Client: How does an antibody grip a site where charged side chains lie among small hydrophobic patches? My target is an iron-binding CDGSH-type zinc finger domain-containing protein from Actinomycetes.

Target sequence: MSEQPEAAVVIKVVDNGPYQVKGPVRVVDHDNNAFDLGPGRTQLLCRCGRSARKPFCDGSHTRTGFAATDRATKPDSDDSAT

Starting Fv: VH: QVQLQESGPGLVKPSETLSLTCTVSGGSISSDFVDWGWIRQPPGKGLEWIGSIEDEEFTDYNPSLKSRVTISVDTSKNQFSLKMNSMTAADTAVYYCAREPIPFRQSPDGSHFELFEYWGQGTLVTVSS VL: QSALTQPPSVSGAPGQRVAISCTGSSAFAKYGPQVHWYQQLPRTAPKLLIYGNSDRPSGVPDRFSGSQSGTSASLVITGLQPEDEADYFCQSYDGTLQTEVFGTGTKVTVL

Folding the sequences together gives this model.
């Protein structure tokens, strides 16, 4: 069950992978022209910088060994993170 | 290969709550880029999406059913569950669980989409009047 | 609500070609069709047959193919076999209605 207010759009930063976006979103280029998102519930946005289909993830993060395990909490005070 | 199996009662009284569980084997319910869905089919009729879950933070429901449906996950048992309140005769159907992979884009044409890759065998739920 | 519209039935003799259309105004109006197709043999669960309009999962024979044109998607079965006798459903996500939408279903009969 939800422990916090339900957000309209959720972006999950997947370990070693893309930004996963769920919910209603528009993705626009620098000139505010919208990318075609298609009729899906989930968007995967490039984080690794290697996608041939930017701004969308094409799986390159796996092929290039992209590594990032960012956390919203600082890894400075407990035994659950490192 | 991933396999899915529905379990739960086959008979539910009107106004009561349906509870079904889907057990996943041959793969982890915590896999990245995978949602887990519930779909139903009234006898002799078409398919209706009920909802899908990725994890405890994100569930997505058919708006027509959202007020009475809860989907949850239990990663320690490799299971996800459907609870549907206020059952009526119109809810009599075969209930399926399914695996929903989220594919990466291979072209700029927007091939990113949700699909139901693997399905359970289905379980008939009858709402007796 | 817009279900995706399919013909209720199509038929063909063994070896022939049949085609099943899938159309829906709200699901396809803005982006064109992005559909998946499922085969449901009698008294069994649906099985994924085609995804992303035209891609086949491993193990699906190449006599099954999918395409899209304008506001319509199509499933084609060439070299029709007796075991192809089943119900076929298309499916897409409708972002306006915020729901997955299945087609009305097509029964394929092998004569």
């Amino acid at each position: 069950m939800s422990e916090q207010p339900e957000a309209a759009v959720v972006i999950k930063v997947v370990d070693n992978g893309p930004y996963q976006v769920k919910g209603p979103v528009r993705v626009v280029d620098h000139d505010n022209n919208a990318f075609d998102l298609g009729p899906g519930r989930t968007q995967l946005l490039c984080r690794c910088g290697r996608s041939a289909r930017k701004p969308f993830c094409d799986g390159s993060h796996t092929r290039t060994g992209f590594a990032a395990t960012d956390r919203a909490t600082k890894p400075d005070s407990d035994d659950s993170a490192t | 290969q991933v396999q899915l199996q529905e379990s739960g009662p086959g008979l539910v009284k009107p106004s009561e709550t349906l509870s079904l569980t889907c057990t996943v084997s041959g793969g982890s319910i915590s896999s990245d880029f995978v949602d887990w869905g519930w779909i139903r089919q009234p006898p002799g009729k078409g398919l209706e999406w009920i909802g899908s879950i990725e994890d405890e933070e994100f569930t997505d429901y058919n708006p027509s059913l959202k007020s009475r449906v809860t989907i949850s996950v239990d990663t320690s048992k490799n299971q996800f569950s459907l609870k549907m309140n206020s059952m009526t005769a119109a809810d009599t159907a075969v209930y399926y669980c399914a695996r929903e992979p989220i594919p990466f884009r291979q072209s700029p044409d927007g091939s990113h989409f949700e699909l139901f890759e693997y399905w359970g065998q289905g379980t008939l739920v009858t709402v007796s009047s | 609500q817009s279900a995706l519209t399919q013909p209720p039935s199509v038929s063909g003799a063994p070896g022939q070609r049949v085609a099943i259309s899938c159309t829906g105004s709200s699901a396809f109006a803005k982006y064109g069709p992005q559909v998946h197709w499922y085969q449901q043999l009698p008294r069994t669960a649906p099985k994924l047959l085609i995804y992303g309009n035209s891609d086949r999962p491993s193990g699906v024979p190449d006599r099954f193919s999918g395409s899209q044109s304008g506001t319509s998607a199509s499933l084609v079965i060439t070299g029709l076999q007796p075991e192809d006798e089943a119900d076929y459903f298309c499916q897409s996500y409708d972002g306006t209605l915020q729901t997955e939408v299945f087609g009305t279903g097509t029964k394929v009969t092998v004569l």

Consultant: It must pair the charges it buries while covering the nonpolar surface between them. Here, acidic side chains meet the target's Lys12, Lys22 and Arg41, and hydrophobic ones cover Val10, Val14, Pro18 and Leu44. Numbering is sequential along each chain; antibody residues carry VH or VL, and all others are the target's. Every structure and binding verdict here is computed, not measured.

Client: With that as the baseline, what do VH D60V and I102L do?

Consultant: They are predicted to weaken binding, and no reliable pose emerges. In CDR-H2, VH Asp60 forms a salt bridge to Arg41 that valine cannot make; in CDR-H3, VH Ile102 rests against Thr42 and Leu44. Losing the charge seems the harsher change, but neither is isolated.

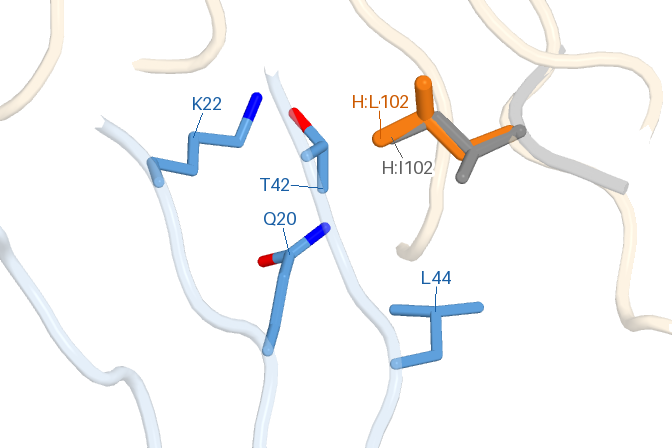
VH I102L near target Thr42 and Leu44, with the old side chain gray, the new one orange and target residues blue. Here and below, any dashes link polar atoms that lie close in one sampled model; the description keeps to bonds found in a majority of the models.

Client: What about VH E54H and S107D?

Consultant: Predicted binding is essentially unchanged, so the baseline stays. Histidine gives up VH Glu54's salt bridge to Lys12 and hydrogen bond to Gln20, while VH position 107 only grazes Arg53 either way. A new bond from VH Gln106 to the Asp58 backbone may compensate.

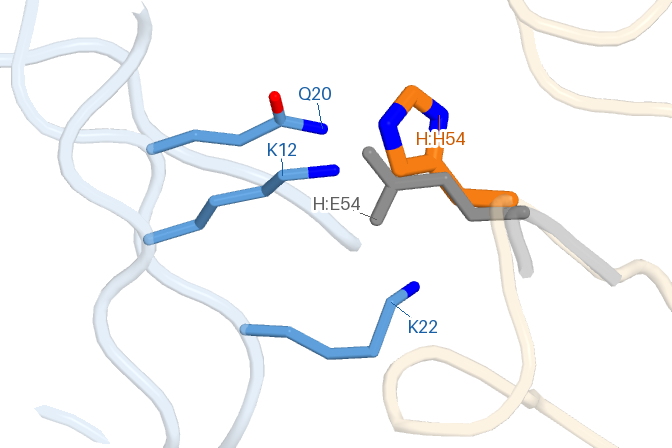
VH E54H near target Lys12, Gln20 and Lys22.

Client: And VH F33V with VL Y31S and S92H?

Consultant: The calculation disfavors them. In CDR-H1, valine keeps Pro18 and Leu44 but cannot reach Val14 as VH Phe33 does. VL Ser31 loses the tyrosine's contact with Asp36 and Gly38, and VL His92 finds no lasting partner. Shrinking two aromatics probably leaves surface uncovered.

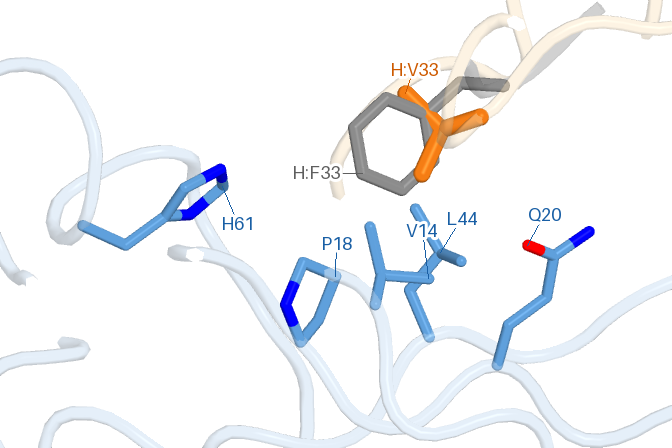
VH F33V near target Val14, Pro18 and Leu44.

Client: Suppose the step is VH D35G and E114Y.

Consultant: That is expected to reduce affinity sharply, with no dependable pose. VH Asp35 bridges Lys22 and Arg41, while VH Glu114, in CDR-H3, lies against Arg41 and hydrogen-bonds to Thr42's side chain and backbone. Removing both carboxylates plausibly leaves this basic patch short of partners.

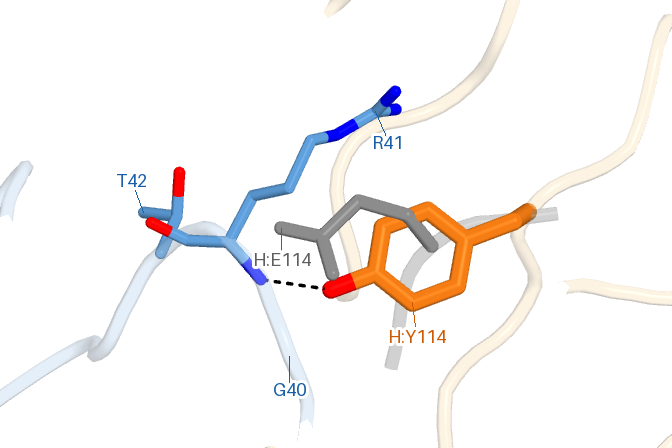
VH E114Y near target Gly40, Arg41 and Thr42.

Client: How do VH E114R and VL Q34M fare?

Consultant: They are computed to be strongly unfavorable, and the complex cannot be placed with confidence. Arginine replaces a hydrogen-bond acceptor with a positive charge beside Arg41, which could repel it. Altering VL Gln34, which touches Pro39, may contribute.

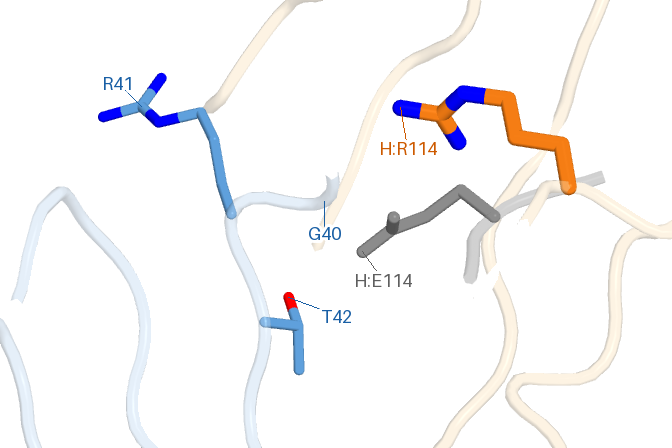
VH E114R near target Gly40, Arg41 and Thr42.

Client: What of VH S52D, I102T and R105M?

Consultant: Together they are predicted to diminish binding. VH Asp52 gains a salt bridge to Arg41, but VH Asp35 loses its own. Threonine drops the contacts with Thr42 and Leu44, and methionine forfeits VH Arg105's hydrogen bonds to Asp36, Leu37, Gln43 and Cys57. The added acid apparently just swaps partners while CDR-H3 loosens.

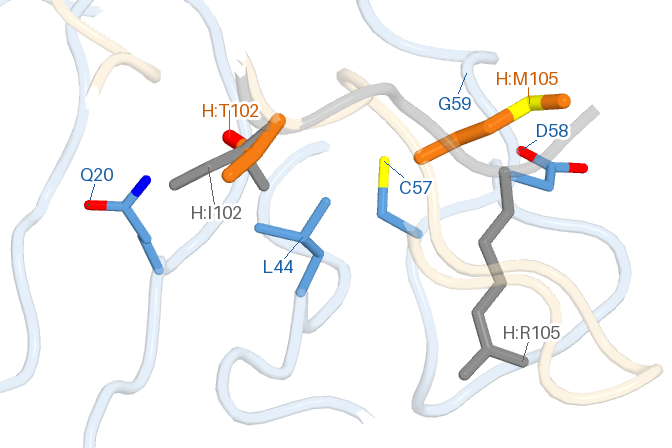
VH R105M and I102T near target Leu44, Cys57 and Asp58, with the old binder overlaid on the new pose.

Client: Then VH S107P and E114Q, plus VL Y31L?

Consultant: These are heavily disfavored by the calculation, leaving no trustworthy pose. Glutamine keeps VH Glu114's size without its charge, hinting that charge matters. However, proline also constrains CDR-H3, and leucine removes the ring beside Asp36 and Gly38.

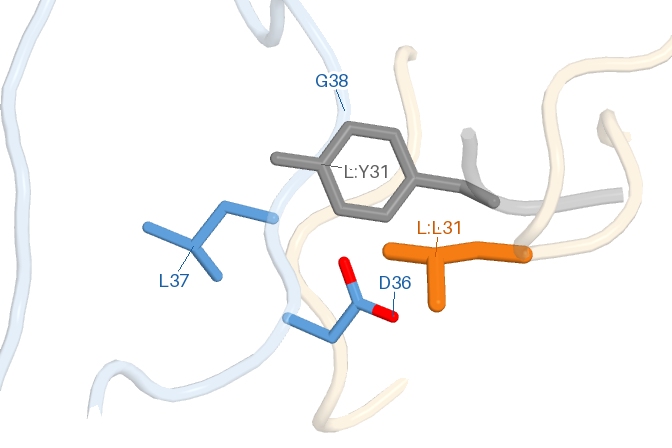
VL Y31L near target Asp36, Leu37 and Gly38.

Client: What happens with VH F58Y and S111T?

Consultant: The pair is predicted to strengthen binding and becomes the baseline. In CDR-H2, tyrosine keeps the ring against Val10 and Lys22 and also reaches Gly23. VH Thr111 meets Gly38, where serine has no steady contact, and VH His112 picks up Phe56 and the Cys57 backbone. These gains seem to outweigh VH Arg105's lost bonds to Leu37 and Gln43.

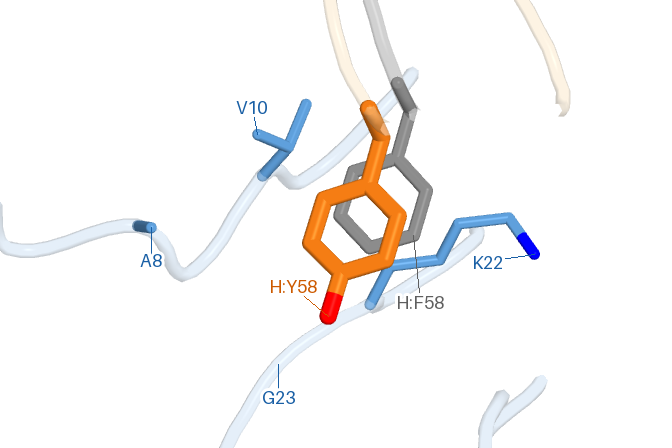
VH F58Y near target Val10, Lys22 and Gly23.

Client: How about VH D55Y with VL Y93F and Q98F?

Consultant: This step is expected to enhance affinity, so all three carry forward. In CDR-L3, VL Phe98 covers Gly23, Pro24 and Arg41, which the glutamine does not engage; aromatic rings suit proline and arginine's flat face. VL Phe93 retains Pro39, Gly40 and Arg41. VH position 55 loses its salt bridge to Lys12, but VH Glu56 takes over. The added coverage is a plausible, unisolated cause.

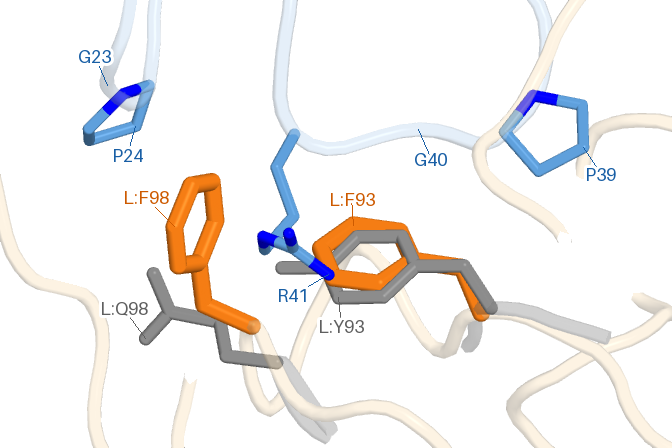
VL Y93F and Q98F near target Gly23, Pro24, Pro39 and Arg41.

Client: And VH Y58K with F113Y?

Consultant: They are computed to be unfavorable. Lysine still touches Val10 and Lys22 but brings like charges together, and VH Tyr113 loses the phenylalanine's contact with Pro39. The pose shifts, breaking VH Glu56's bridge to Lys12 and pulling VH Phe33 and VH Ile102 off Leu44.

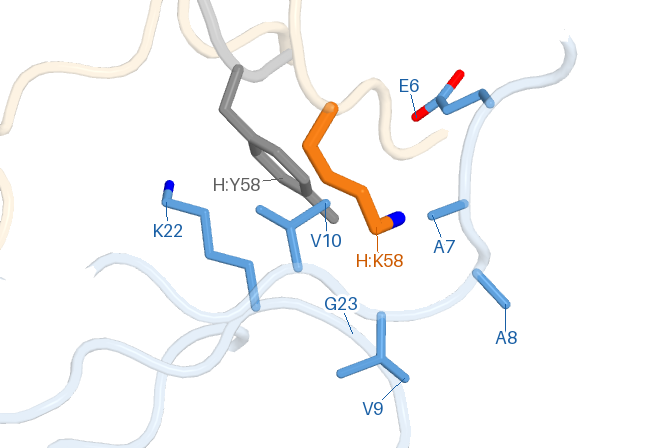
VH Y58K near target Val10, Lys22 and Gly23.

Client: What do VH E100F and H112N give?

Consultant: They are predicted to weaken binding greatly. Phenylalanine removes VH Glu100's salt bridge to Arg41, and asparagine loses VH His112's bond to the Thr42 backbone. The antibody shifts and VH Glu114 also leaves Arg41, suggesting that these CDR-H3 contacts support one another.

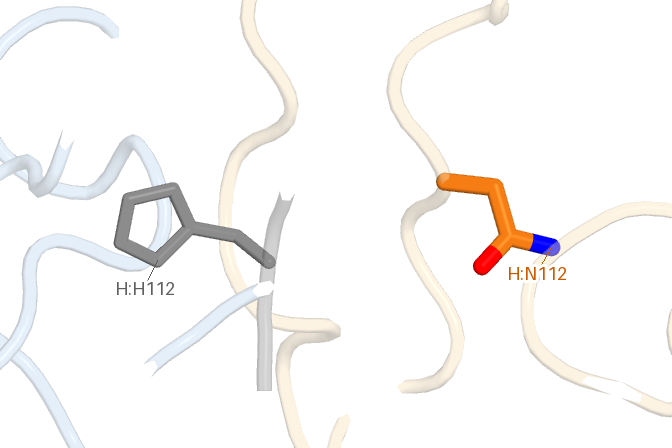
VH H112N with the old binder overlaid on the new pose, and no target residue near enough to draw.

Client: Consider VH Y58D and E114T.

Consultant: A large reduction in affinity is expected, and the pose is unresolved. Aspartate removes the ring over Val10 and Lys22. Threonine is neutral and probably too short for VH Glu114's bonds to Arg41 and Thr42.

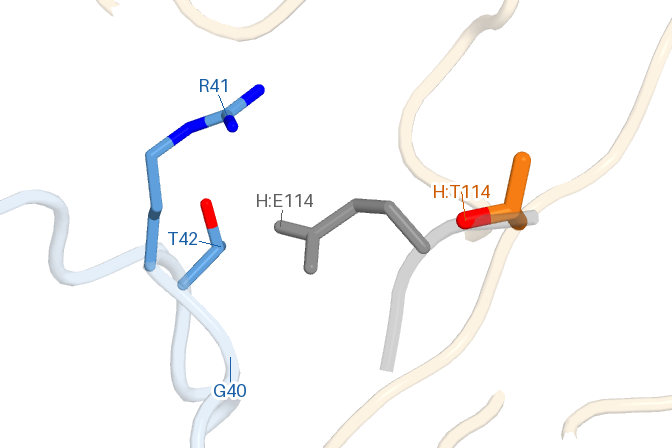
VH E114T near target Gly40, Arg41 and Thr42.

Client: What if VH E114R comes with VH S52L?

Consultant: The calculation strongly disfavors that too, yielding no credible pose. Leucine may crowd Arg41, which VH Ser52 just brushes. Still, every replacement of VH Glu114 so far accompanies the same collapse despite differing companions, which implicates the missing carboxylate.

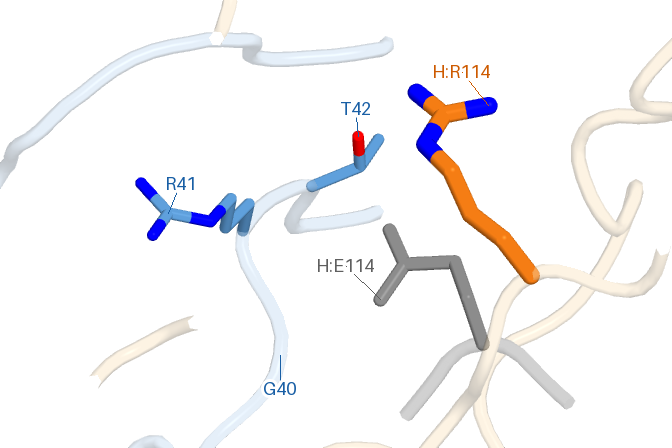
VH E114R beside target Gly40, Arg41 and Thr42.

Client: Now VH F33W and E54D, with VL Q34V?

Consultant: These are predicted to boost binding and join the baseline. Tryptophan spreads a larger ring over Val14, Pro18 and Leu44. The shorter VH Asp54 pairs with Lys22 instead of Lys12, which VH Glu56 still holds, and VL Val34 offers Pro39 a nonpolar neighbor. VH Ser52 gains a hydrogen bond to Arg41, although VH Phe104 leaves Cys57 and Asp58. No single change can claim the gain.

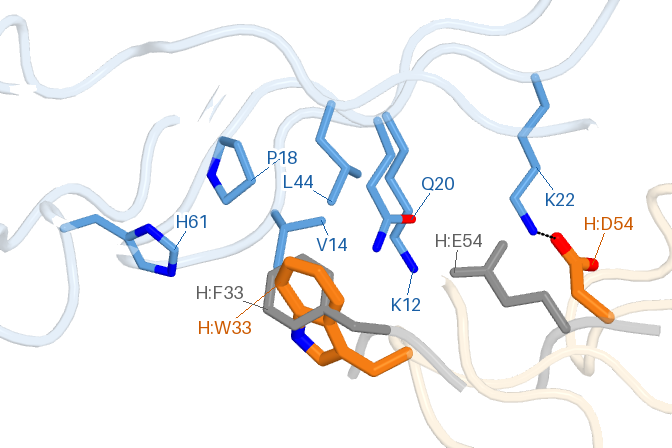
VH F33W and E54D near target Lys12, Val14, Pro18, Lys22 and Leu44.

Client: What about VH D35E, Y55D and G110Y?

Consultant: They are expected to reduce affinity. VH Glu35 keeps the bridges to Lys22 and Arg41 and adds a bond to Thr42, while VH Tyr110 lies along Asp36 through Pro39. VH Asp55 loses the tyrosine's hydrogen bond to Lys12, and VL Tyr31 leaves Leu37. With so much gained, the contacts do not readily explain the result.

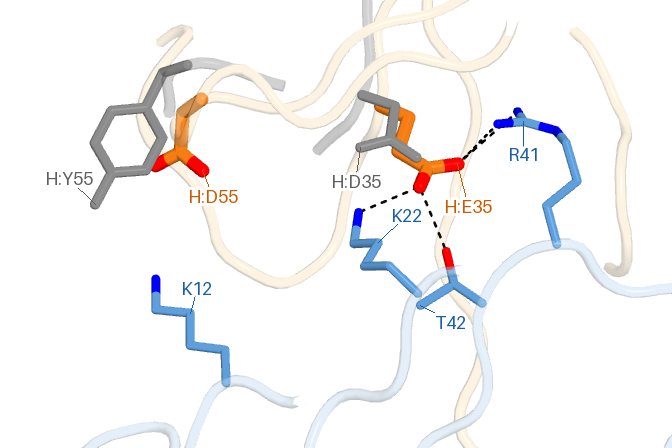
VH D35E and Y55D near target Lys12, Lys22, Arg41 and Thr42.

Client: And VH P103R, F104Y and S107R?

Consultant: The calculation is roughly indifferent, and the baseline stands. Neither arginine finds a stable partner, and tyrosine sits more loosely on Leu44 and Gly59 than VH Phe104. Added bonds from VH Gly110 and VH Glu114 to Arg53, Arg41 and Thr42 may offset that.

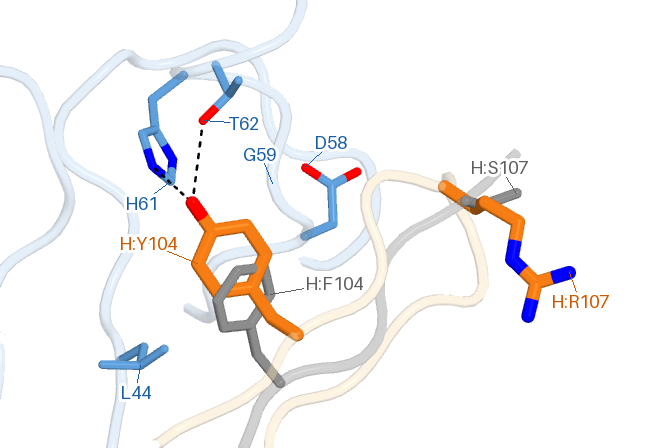
VH F104Y and S107R near target Leu44, Gly59 and His61.

Client: How do VH Y55W and Y58F do with VL F98P?

Consultant: They are predicted to diminish binding severely. In this baseline, VH Tyr55 hydrogen-bonds to Lys12 and VH Tyr58 to the Ala8 and Lys22 backbone; both replacements lack the hydroxyl and lose those bonds. Proline also abandons Gly23, Pro24 and Arg41. These losses probably compound.

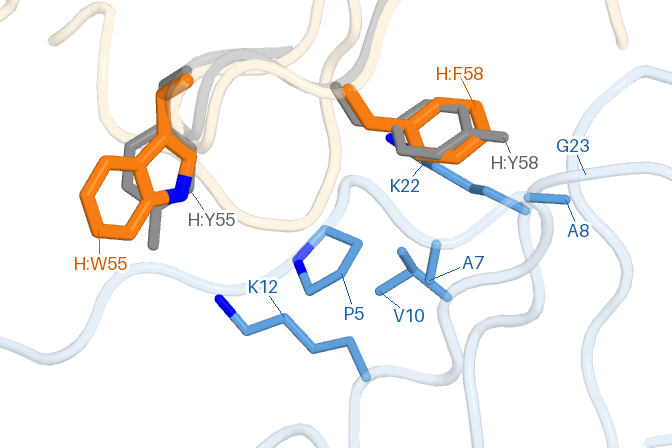
VH Y58F and Y55W near target Ala8, Val10, Lys12 and Lys22.

Client: What about VH W33Y and E56D?

Consultant: Expected affinity stays about level, so neither is adopted. Tyrosine still covers Val14, Pro18 and Leu44, and aspartate still pairs with Lys12. Both positions seem to tolerate a smaller side chain of the same kind.

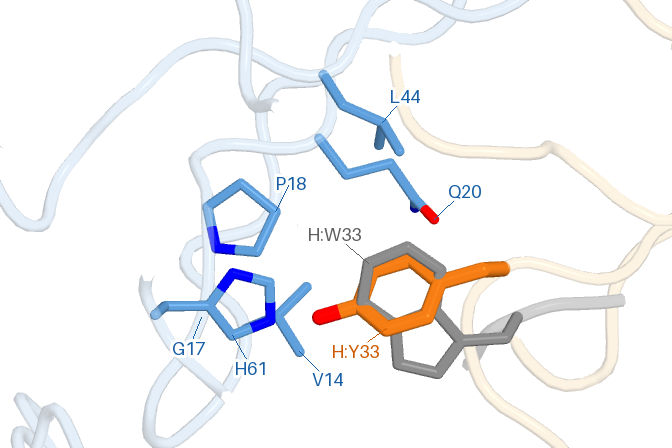
VH W33Y near target Val14, Pro18 and Leu44.

Client: Which design comes out best overall?

Consultant: The one carrying VH F33W, E54D, D55Y, F58Y and S111T with VL Q34V, Y93F and Q98F. It is predicted to bind far better than the start, though its modelled interface is only moderately certain.

Final Fv: VH: QVQLQESGPGLVKPSETLSLTCTVSGGSISSDWVDWGWIRQPPGKGLEWIGSIDYEEYTDYNPSLKSRVTISVDTSKNQFSLKMNSMTAADTAVYYCAREPIPFRQSPDGTHFELFEYWGQGTLVTVSS VL: QSALTQPPSVSGAPGQRVAISCTGSSAFAKYGPVVHWYQQLPRTAPKLLIYGNSDRPSGVPDRFSGSQSGTSASLVITGLQPEDEADYFCQSFDGTLFTEVFGTGTKVTVL

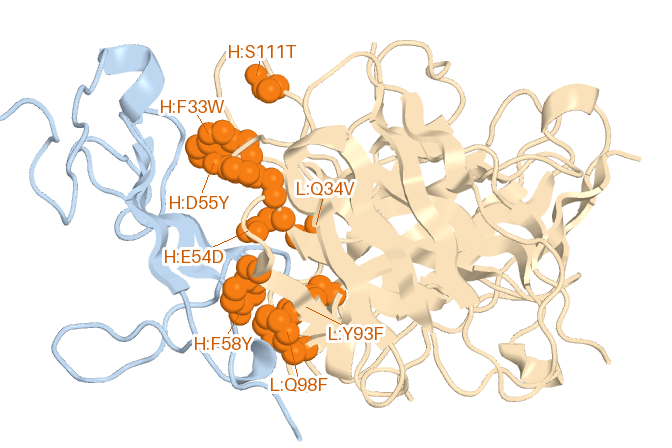
The final complex, with the target pale blue, the binder pale orange and side chains differing from the start as orange spheres.

Client: So what does this target want?

Consultant: The predictions favor acids around Arg41, at VH positions 35, 60 and 100 and VL position 100, with VH Asp54 facing Lys22 and an acid at VH position 56 facing Lys12. They also favor keeping VH Glu114, although its contacts vary between models and it is never changed alone.

Around those charges, they favor an aromatic at VH position 33 over Val14, Pro18 and Leu44, hydroxyl-bearing VH Tyr55 and VH Tyr58 by the lysines, and VL Phe98 over Gly23, Pro24 and Arg41. Nonpolar VH Ile102, VH Phe104, VH Phe113, VL Val34 and VL Phe93 cover the region around Pro39, Thr42 and Leu44.

They disfavor combinations that strip acids from around Arg41, place positive charge beside Arg41 or Lys22, or swap the contacting rings for small side chains. Extra contacts alone do not ensure a predicted gain.